# Substitutions in a nanobody against MbtK

Our target is the bacterial lysine N-acyltransferase MbtK: MTAIALRRLTRSDLPLLSGWLRLPHVARWWNEDAAPAAVEARYGPSIDGSDPTEVFLILHGGRPVGFLQRYAFGDEPDYRAELEPVVHVSATDHSLDYFVGEPDALRRGVASGAVMLAVADLWREQPEAEHVVVPVHADNLASRRVLERAGFRLVAEGELEPDNPSDDRRHVVFRIDRHATSSTSDRNGRIAL

Our starting nanobody, numbered sequentially along its chain, is: EVQLVESGGGLVQPGGSLRLSCAASGFNFSAYYMYWVRQAPGKGLEWVSEISPSSSTIKYADSVEGRFTISRDNAKNTLYLQMNSLRPEDTAVYYCAKRLQSFQSGFGLFFSRGQGTLVTVSS

Co-folded model of the target and the binder:
Amino acid sequence: MTAIALRRLTRSDLPLLSGWLRLPHVARWWNEDAAPAAVEARYGPSIDGSDPTEVFLILHGGRPVGFLQRYAFGDEPDYRAELEPVVHVSATDHSLDYFVGEPDALRRGVASGAVMLAVADLWREQPEAEHVVVPVHADNLASRRVLERAGFRLVAEGELEPDNPSDDRRHVVFRIDRHATSSTSDRNGRIAL
Amino acid sequence: EVQLVESGGGLVQPGGSLRLSCAASGFNFSAYYMYWVRQAPGKGLEWVSEISPSSSTIKYADSVEGRFTISRDNAKNTLYLQMNSLRPEDTAVYYCAKRLQSFQSGFGLFFSRGQGTLVTVSS
């Protein structure tokens, strides 16, 4: 059995993240500068805790294969304001962004598993969090499928500024609610991580 | 707290050149994608150019490609736009703009922008 886990990002991981950001399947949707100095400037504050966004490696069988970040909308007031015409979010609602970097880990349920772990950890760690809300570009079908498999539902559609300015502005918004996940925890055979 | 101060605009004849500058403060400039946007009289905002933190990725609107050059100096917290072969349709207020978040993927462009600098191209 191949376990999926999250581990906090460290500076020793940054060269791996830089390499993933150059890969076409990541770069298509993750418009980030992969140069070492840029990666340090971008993620160093989150590693140090001066930026409250939490950053993780996704592990598959102990091997780093991807990246996930998680943050509260209260820590992102400008983003929260941009989203308001499309969907209302509270300051304690959270969002996440993710990718699988290693090509051989694609289409193995890794991203969905990582998202489920990040949501479960959030419910445990942040009692006031009621929703996780994830906007996705309408044409990012892989990401939409990941969220559906992780138990999110489509709650809105609208126009938002795309990460890549050459893309159109069509987005869909997925949400998962705290109480929606608790009803399945008592089934026989539930696997704990 | 975020401050962006554009300068270098003016009146120039068609075919002329101008160099715009933007002094940035109140944020970690070297971590952010930076932009030039413009607003022609009576029009909405138009994206002009994008530059990544390391300058490894540079993009231009079709209307300016080949004529304009974006650059940055991270040690001086300064963004530049060299504008060559200017045309009357380049007449606009030019704004320096900061990306919404340095880490947000697949989502959202937010402008913190300055007061702008006017470029007028007229014979």
């Amino acid at each position: 059995m191949t376990a999926i886990a999250l581990r906090r990002l460290t500076r020793s991981d940054l060269p791996l993240l830089s390499g993933w950001l150059r890969l076409p399947h990541v770069a298509r949707w993750w418009n980030e500068d992969a140069a070492p100095a840029a990666v340090e400037a971008r993620y160093g504050p989150s590693i140090d805790g001066s930026d409250p966004t939490e950053v993780f490696l996704i592990l598959h069988g102990g091997r780093p294969v991807g990246f996930l970040q998680r943050y509260a909308f209260g820590d992102e007031p400008d983003y929260r304001a941009e989203l308001e015409p499309v969907v209302h979010v509270s300051a304690t609602d959270h969002s996440l962004d993710y990718f699988v970097g290693e090509p051989d880990a694609l289409r193995r349920g890794v991203a969905s598993g990582a998202v489920m772990l990040a949501v479960a950890d959030l419910w445990r760690e942040q009692p006031e969090a009621e929703h996780v809300v994830v906007p996705v570009h309408a044409d990012n079908l892989a990401s939409r499928r990941v969220l559906e498999r992780a138990g999110f539902r489509l709650v809105a559609e609208g126009e938002l500024e795309p990460d890549n300015p050459s893309d159109d502005r069509r987005h869909v918004v997925f949400r998962i609610d705290r109480h929606a996940t608790s009803s399945t925890s008592d089934r026989n055979g539930r696997i704990a991580l | 707290e975020v401050q962006l101060v554009e300068s270098g605009g003016g009146l120039v004849q068609p075919g002329g050149s101008l160099r715009l500058s933007c002094a940035a403060s109140g944020f970690n400039f070297s971590a952010y994608y930076m932009y030039w946007v413009r607003q022609a009289p009576g029009k909405g905002l138009e994206w002009v150019s994008e530059i990544s933190p390391s300058s490894s990725t540079i993009k231009y609107a079709d209307s300016v490609e080949g004529r304009f050059t974006i650059s940055r100096d991270n040690a001086k917290n300064t963004l530049y736009l060299q504008m060559n072969s200017l045309r009357p349709e380049d007449t606009a207020v030019y704004y320096c703009a900061k990306r919404l978040q340095s880490f947000q993927s697949g989502f959202g462009l937010f402008f913190s922008r300055g007061q702008g600098t006017l470029v007028t191209v007229s014979s």

Every structure and outcome here reflects how a prediction model sees the interface, and none is a laboratory measurement.

## Round 1: N28Y and F107Y

We model N28Y with F107Y, and the pair appears to impair binding. In the starting binder, N28 only grazes target A41, while F107 in CDR3 rests against target Y79, P135, L160 and H171. The variant cannot be placed with confidence. A hydroxyl may be unwelcome in that largely nonpolar patch, but we cannot separate the substitutions. We keep the starting design.

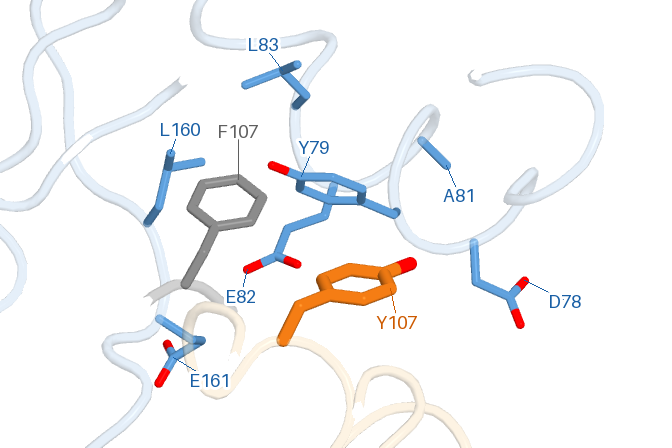
F107Y, with the old side chain gray, the new one orange, and target residues including Y79, E82 and L160 blue. These views use one predicted model apiece and draw its polar contacts as dashes; the discussion ignores those that don't recur across predictions.

## Round 2: S102F and S105G

S102F with S105G, assessed against the target, gives a predicted gain in affinity. Binder S102 makes a backbone hydrogen bond to target R42. F102 bonds instead to target Q69 and packs against W30 and E32, plausibly burying more surface with its ring. Binder position 105 trades a glancing contact with target D97 for one with H171. Both substitutions go forward.

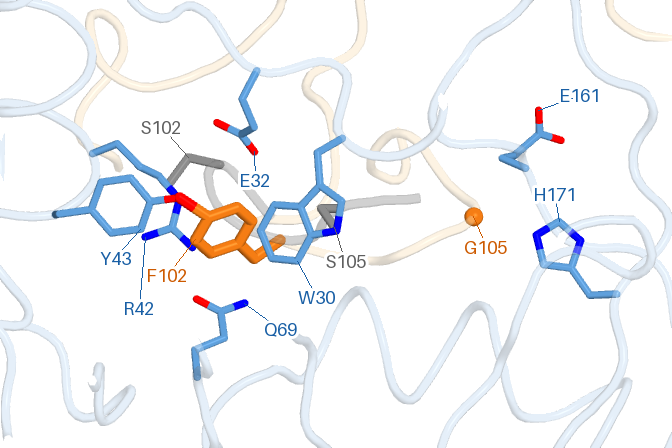
S102F and S105G, with target W30, E32, R42, Q69 and H171.

## Round 3: A31M and Q104N

Swap in A31M and Q104N, and we expect a far weaker binder than the best design so far. Binder A31 lies against target A41, while binder Q104 contacts target D97 and hydrogen-bonds to S143. Asparagine may be too short to reach, or methionine too bulky, though we have no reliable pose to check.

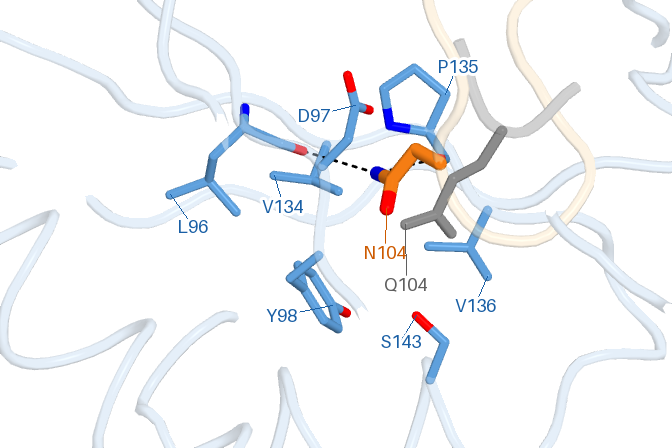
Q104N, with target D97, Y98 and S143.

## Round 4: S55G and R99E

Introduced into this binder, S55G and R99E severely impair predicted binding. Binder S55 hardly meets target D33, but binder R99 hydrogen-bonds to the backbone of target N31 and forms a salt bridge with D163. The variant's placement is uncertain. Reversing the charge would set one carboxylate beside another, so repulsion is a reasonable suspect.

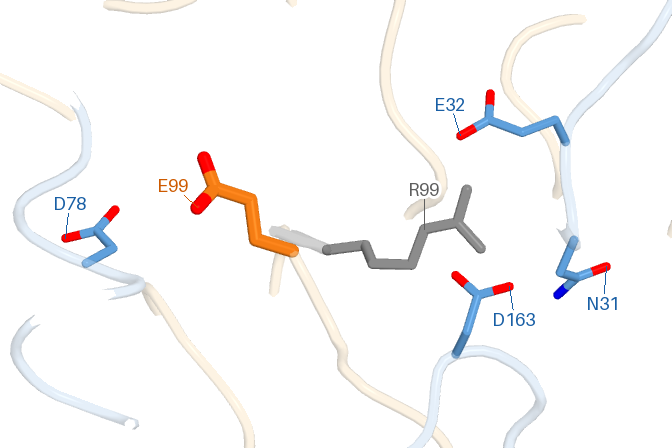
R99E, with target N31, E32, D78 and D163.

## Round 5: P53G, Q101G and F103S

P53G, Q101G and F103S are predicted to be highly detrimental relative to the best design so far. The original binder residues pack against target D33, R42 and Y79, respectively. No trustworthy pose emerges once they are trimmed, perhaps because packing surface disappears and the glycines loosen CDR2 and CDR3.

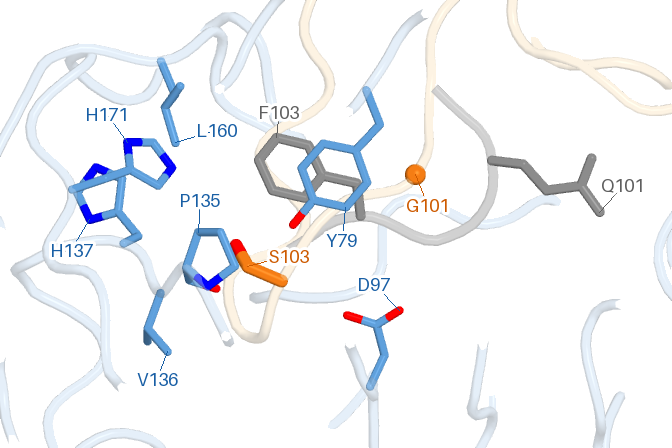
F103S and Q101G, with target Y79, D97, P135 and H171.

## Round 6: S30Q, S52H and G106Y

For S30Q, S52H and G106Y, predicted binding heads sharply downward. Binder S52 hydrogen-bonds to target D33, whereas binder S30 only brushes target A41, and binder G106 skims target E161 to D163. All the replacements are larger, so crowding is possible, but the modeled complex is too uncertain to locate any clash.

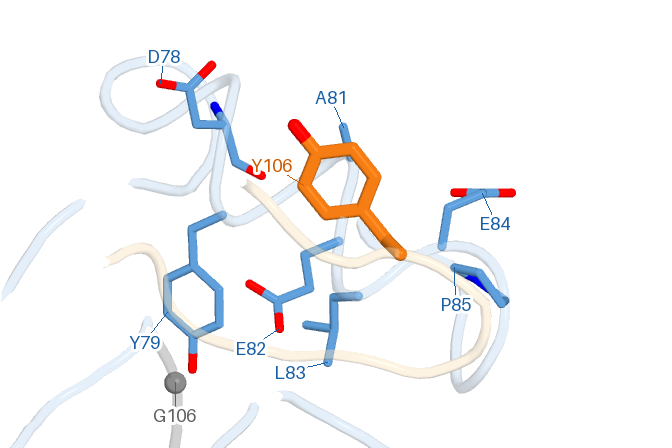
G106Y, with target D78, Y79 and E82.

## Round 7: Y33N and F111A

Here we model Y33N with F111A, and binding appears to improve. Binder Y33 packs against target N31 and E32 and bonds to the backbones of N31 and D33, while its replacement scarcely reaches N31. Binder F111 has no consistent partner, but A111 meets target D78.

Elsewhere, binder P53 picks up target A38, binder F110 picks up target E161, and binder E50 loses target P165. The loops may be settling differently, offsetting the lost tyrosine contacts. We carry both substitutions forward.

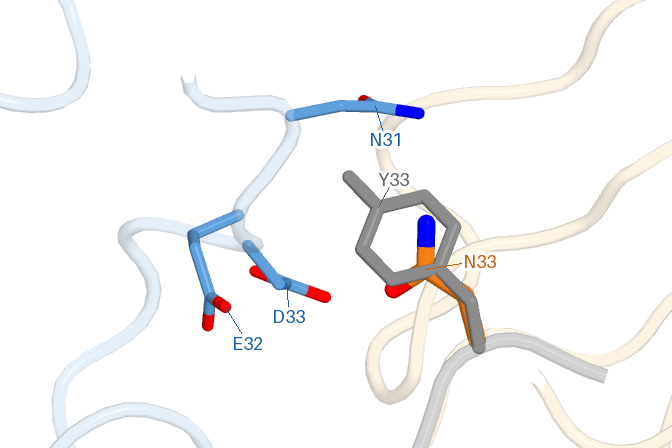
Y33N, with target N31, E32 and D33.

## Round 8: S55H, R99D and G106Y

The variant with S55H, R99D and G106Y shows a large loss in computed affinity. In the best design so far, binder R99 pairs with target E32 and bonds to N31, and binder G106 shares a backbone hydrogen bond with target D163. Binder S55 remains peripheral. We get no dependable pose, but an acid at 99 again seems ill suited to acidic neighbors.

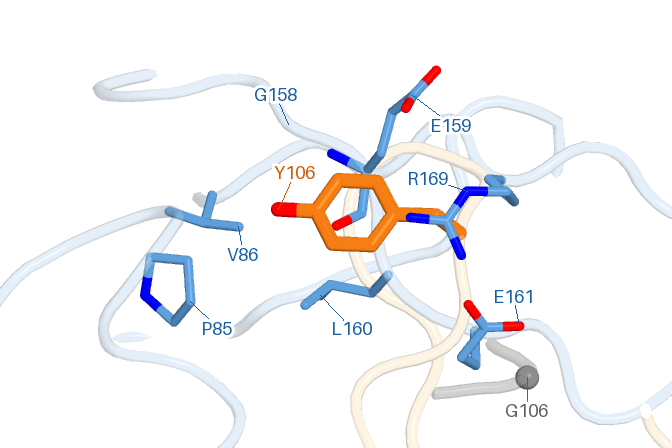
G106Y, with target E159, L160, E161 and R169.

## Round 9: F107R and G108R

Put in F107R and G108R, and the nanobody is predicted to bind far more weakly. Binder F107 sits against target Y79, L160 and H171, and binder G108 bonds backbone to backbone with target E161. The variant finds no convincing placement. Although the target offers many acids, long charged side chains probably fit this particular patch poorly.

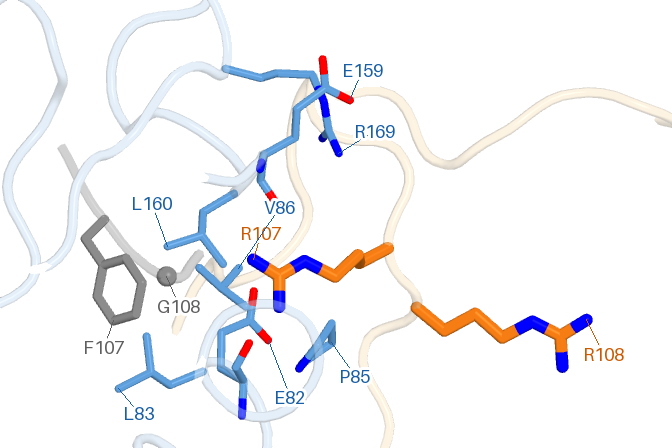
F107R and G108R, with target E82, E159, L160 and R169.

## Round 10: N33Y, S52P and L109G

Introduced together, N33Y, S52P and L109G improve predicted binding. Where binder N33 only grazes target N31, the restored tyrosine packs along target N31, E32 and D33 and bonds to the D33 backbone. Binder P52 stays against target D33 without serine's hydrogen bond, and G109 gives up leucine's packing against target E161.

Binder E50 regains target P165, while binder S56 and A111 lose target D33 and D78, respectively. Tyrosine's coverage, or a stiffer CDR2, may outweigh those losses. All three substitutions go forward.

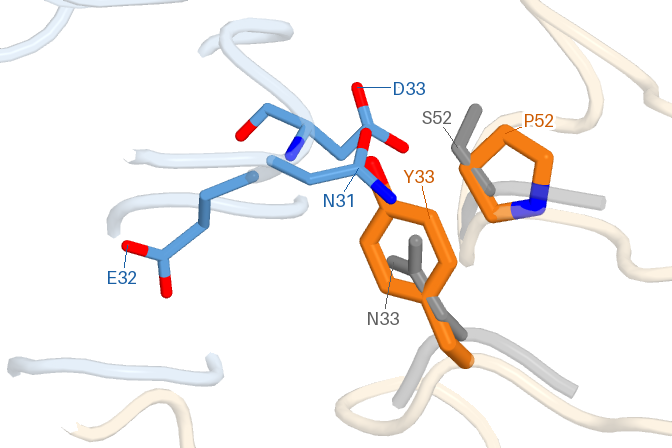
N33Y and S52P, with target N31, E32 and D33.

## Round 11: R99M and G108L

Relative to the best design so far, R99M with G108L is expected to be very damaging to binding. At stake are binder R99's bonds to target N31 and D163, and binder G108's backbone bond to target E161. The new pose is unresolved. Methionine is long but cannot form a salt bridge, which suggests that charge matters, though leucine may contribute too.

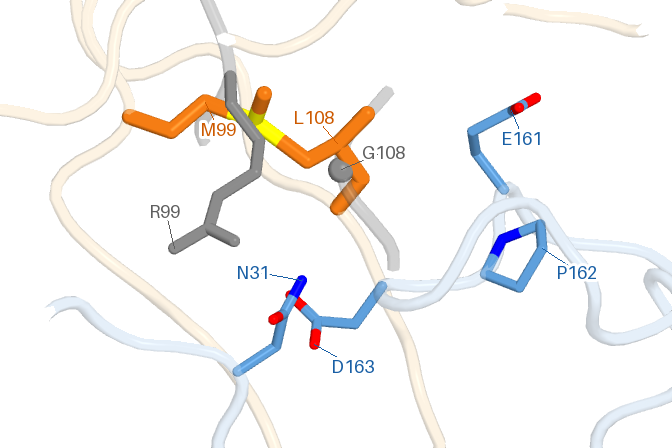
G108L and R99M, with target N31, E161, P162 and D163.

## Round 12: K59V, G109H and F110K

With K59V, G109H and F110K, the predicted direction of binding is steeply down. Binder K59 hydrogen-bonds to target N164, which a valine side chain cannot do. Binder F110 packs against target E161 and bonds through its backbone to E82, while binder G109 skirts both. Without a credible pose, we cannot say which change costs most.

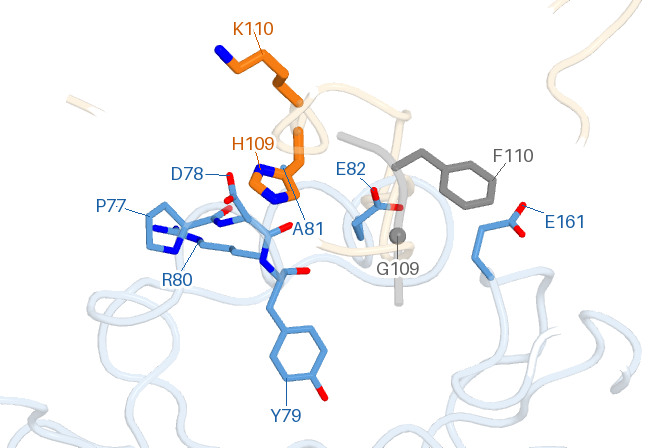
F110K and G109H, with target D78, E82 and E161.

## Round 13: R99L, F107K and F110H

We model R99L, F107K and F110H, and they appear to impair binding greatly. Leucine cannot reproduce binder R99's salt bridge to target D163. Lysine replaces a ring spanning target Y79, E82, P135 and L160 to P162, and histidine replaces one lying on target E161. The variant has no well-defined placement, plausibly because charge pairing and nonpolar packing suffer together.

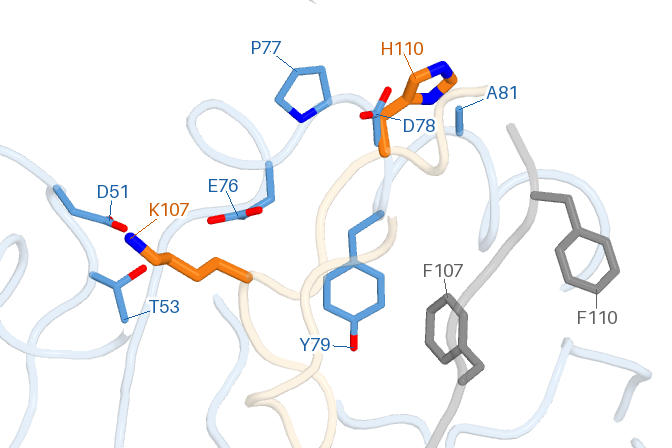
F107K and F110H, with target E76, D78 and Y79.

## Round 14: F103Y, F107R and G109A

F103Y, F107R and G109A, assessed together, give a predicted loss in affinity. Binder F103 contacts target Y71, E76 and Y79, but Y103 keeps only Y79. Binder R107 exchanges phenylalanine's broad packing for faint contacts with target E82 and E161 to D163. Binder position 109 stays marginal, so reduced aromatic packing is the likelier explanation.

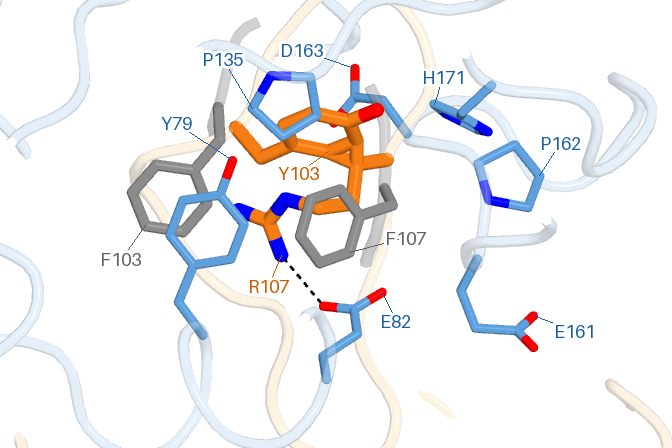
F107R and F103Y, with target Y79, E82, P135 and E161.

## Round 15: A31G, G105T and G108Y

Swap in A31G, G105T and G108Y, and the nanobody is predicted to bind about as well as the best design so far. Binder G31 loosens its contact with target A41. Binder T105 keeps the backbone bond to target H171, loses the one to P135, and packs against both. Binder Y108 loses glycine's bond to target E161.

The pose also shifts. Binder N28 and Y32 gain contacts around target A41, R42 and P45, while some contacts with target N31 and P165 disappear. These changes may cancel out, and we do not carry them forward.

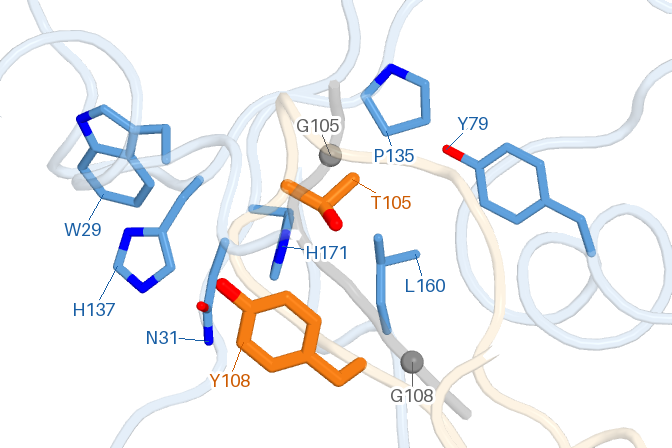
G105T and G108Y, with target P135, L160 and H171.

## Round 16: L100Y and F102G

In this binder, L100Y and F102G weaken modeled binding. Binder Y100 retains leucine's contacts with target D78 and Y79 and adds E82. Binder G102 keeps the backbone bond to target Q69 but loses the ring's packing against target W29, W30 and D163. That loss could explain the result, although the tyrosine may share responsibility.

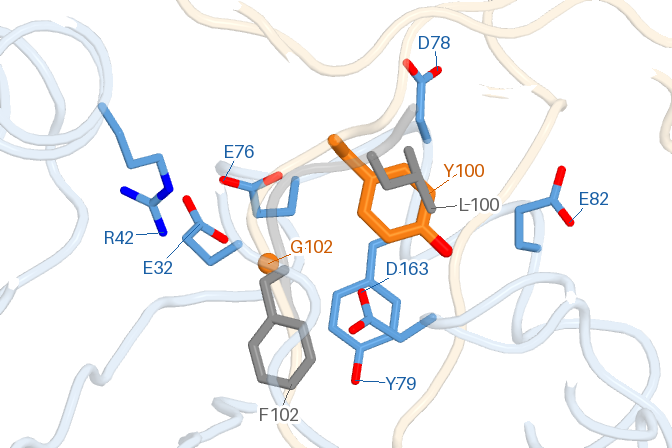
F102G and L100Y, with target D78, Y79, E82 and D163.

## Round 17: P52I, Q101W and F103Y

P52I, Q101W and F103Y are predicted to be strongly detrimental against the best design so far. Binder positions 52 and 101 still touch target D33 and R42, respectively. Binder Y103, however, leaves target Y71, E76 and Y79 for W30 and D163, with a backbone bond to D97.

Binder N28 and Y33 gain hydrogen bonds, while binder Y33, P53 and L100 lose some packing. The new bonds apparently fail to pay for the rearrangement.

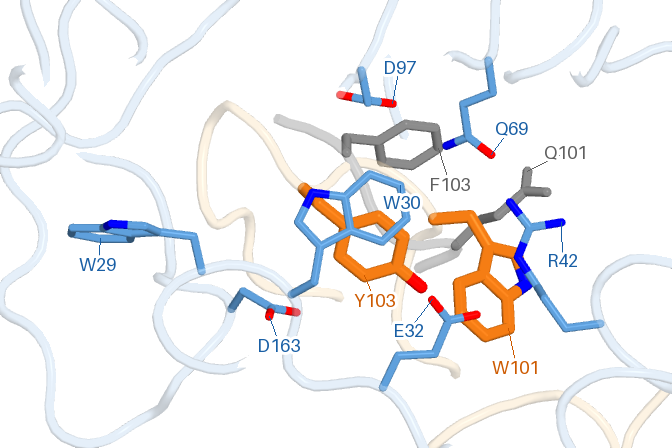
F103Y and Q101W, with target W30, R42, D97 and D163.

## Round 18: K59N and L100Y

For K59N with L100Y, computed binding moves far downward. Binder N59 loses lysine's hydrogen bond to target N164, presumably because it is too short. Binder Y100 adds a bond to the target D78 backbone and packing against E82, while binder Y33 stops packing against target N31. Extra contacts at one position do not guarantee a better interface.

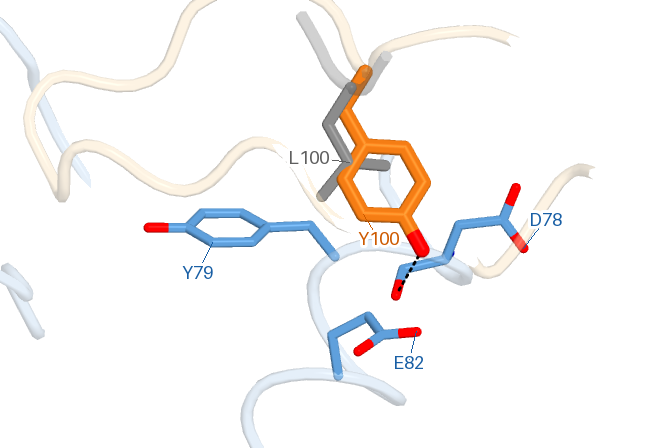
L100Y, with target D78, Y79 and E82.

## What the predictions favor

The best design overall comes from round 10 and carries S52P, S102F, S105G, L109G and F111A. It is predicted to bind far better than the start, with moderate confidence in its interface.

Its sequence is: EVQLVESGGGLVQPGGSLRLSCAASGFNFSAYYMYWVRQAPGKGLEWVSEIPPSSSTIKYADSVEGRFTISRDNAKNTLYLQMNSLRPEDTAVYYCAKRLQFFQGGFGGFASRGQGTLVTVSS

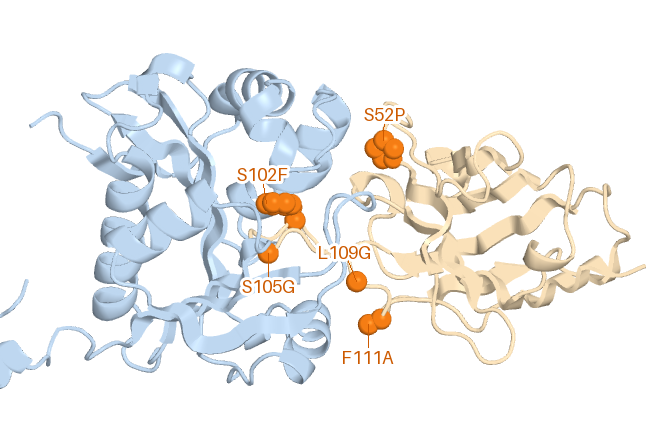
The whole complex, with the target pale blue, the binder pale orange, and side chains that differ from the start as orange spheres.

Because the substitutions always come in groups, preferences at single positions remain inferences. The predictions favor an aromatic CDR3, with F102 against target W29 and W30, F103 against target Y71 and Y79, F107 across target Y79, P135 and L160, and F110 on target E161. They also favor long polar side chains, with binder R99 reaching target D163, K59 reaching target N164, and Q104 reaching target S143.

Binder Y33, P52, P53 and S54 cover the target's N31 to D33 loop, although asparagine at 33 is tolerated in one combination. Small residues suit binder positions 105, 109 and 111. Binder G108 supplies a backbone bond, but tyrosine is accommodated there in a shifted pose.

The combinations to avoid, by these predictions, are those that remove the binder's positive charge at 59 or 99, replace its interface phenylalanines with smaller or more polar residues, or put tyrosine at 100 or 106.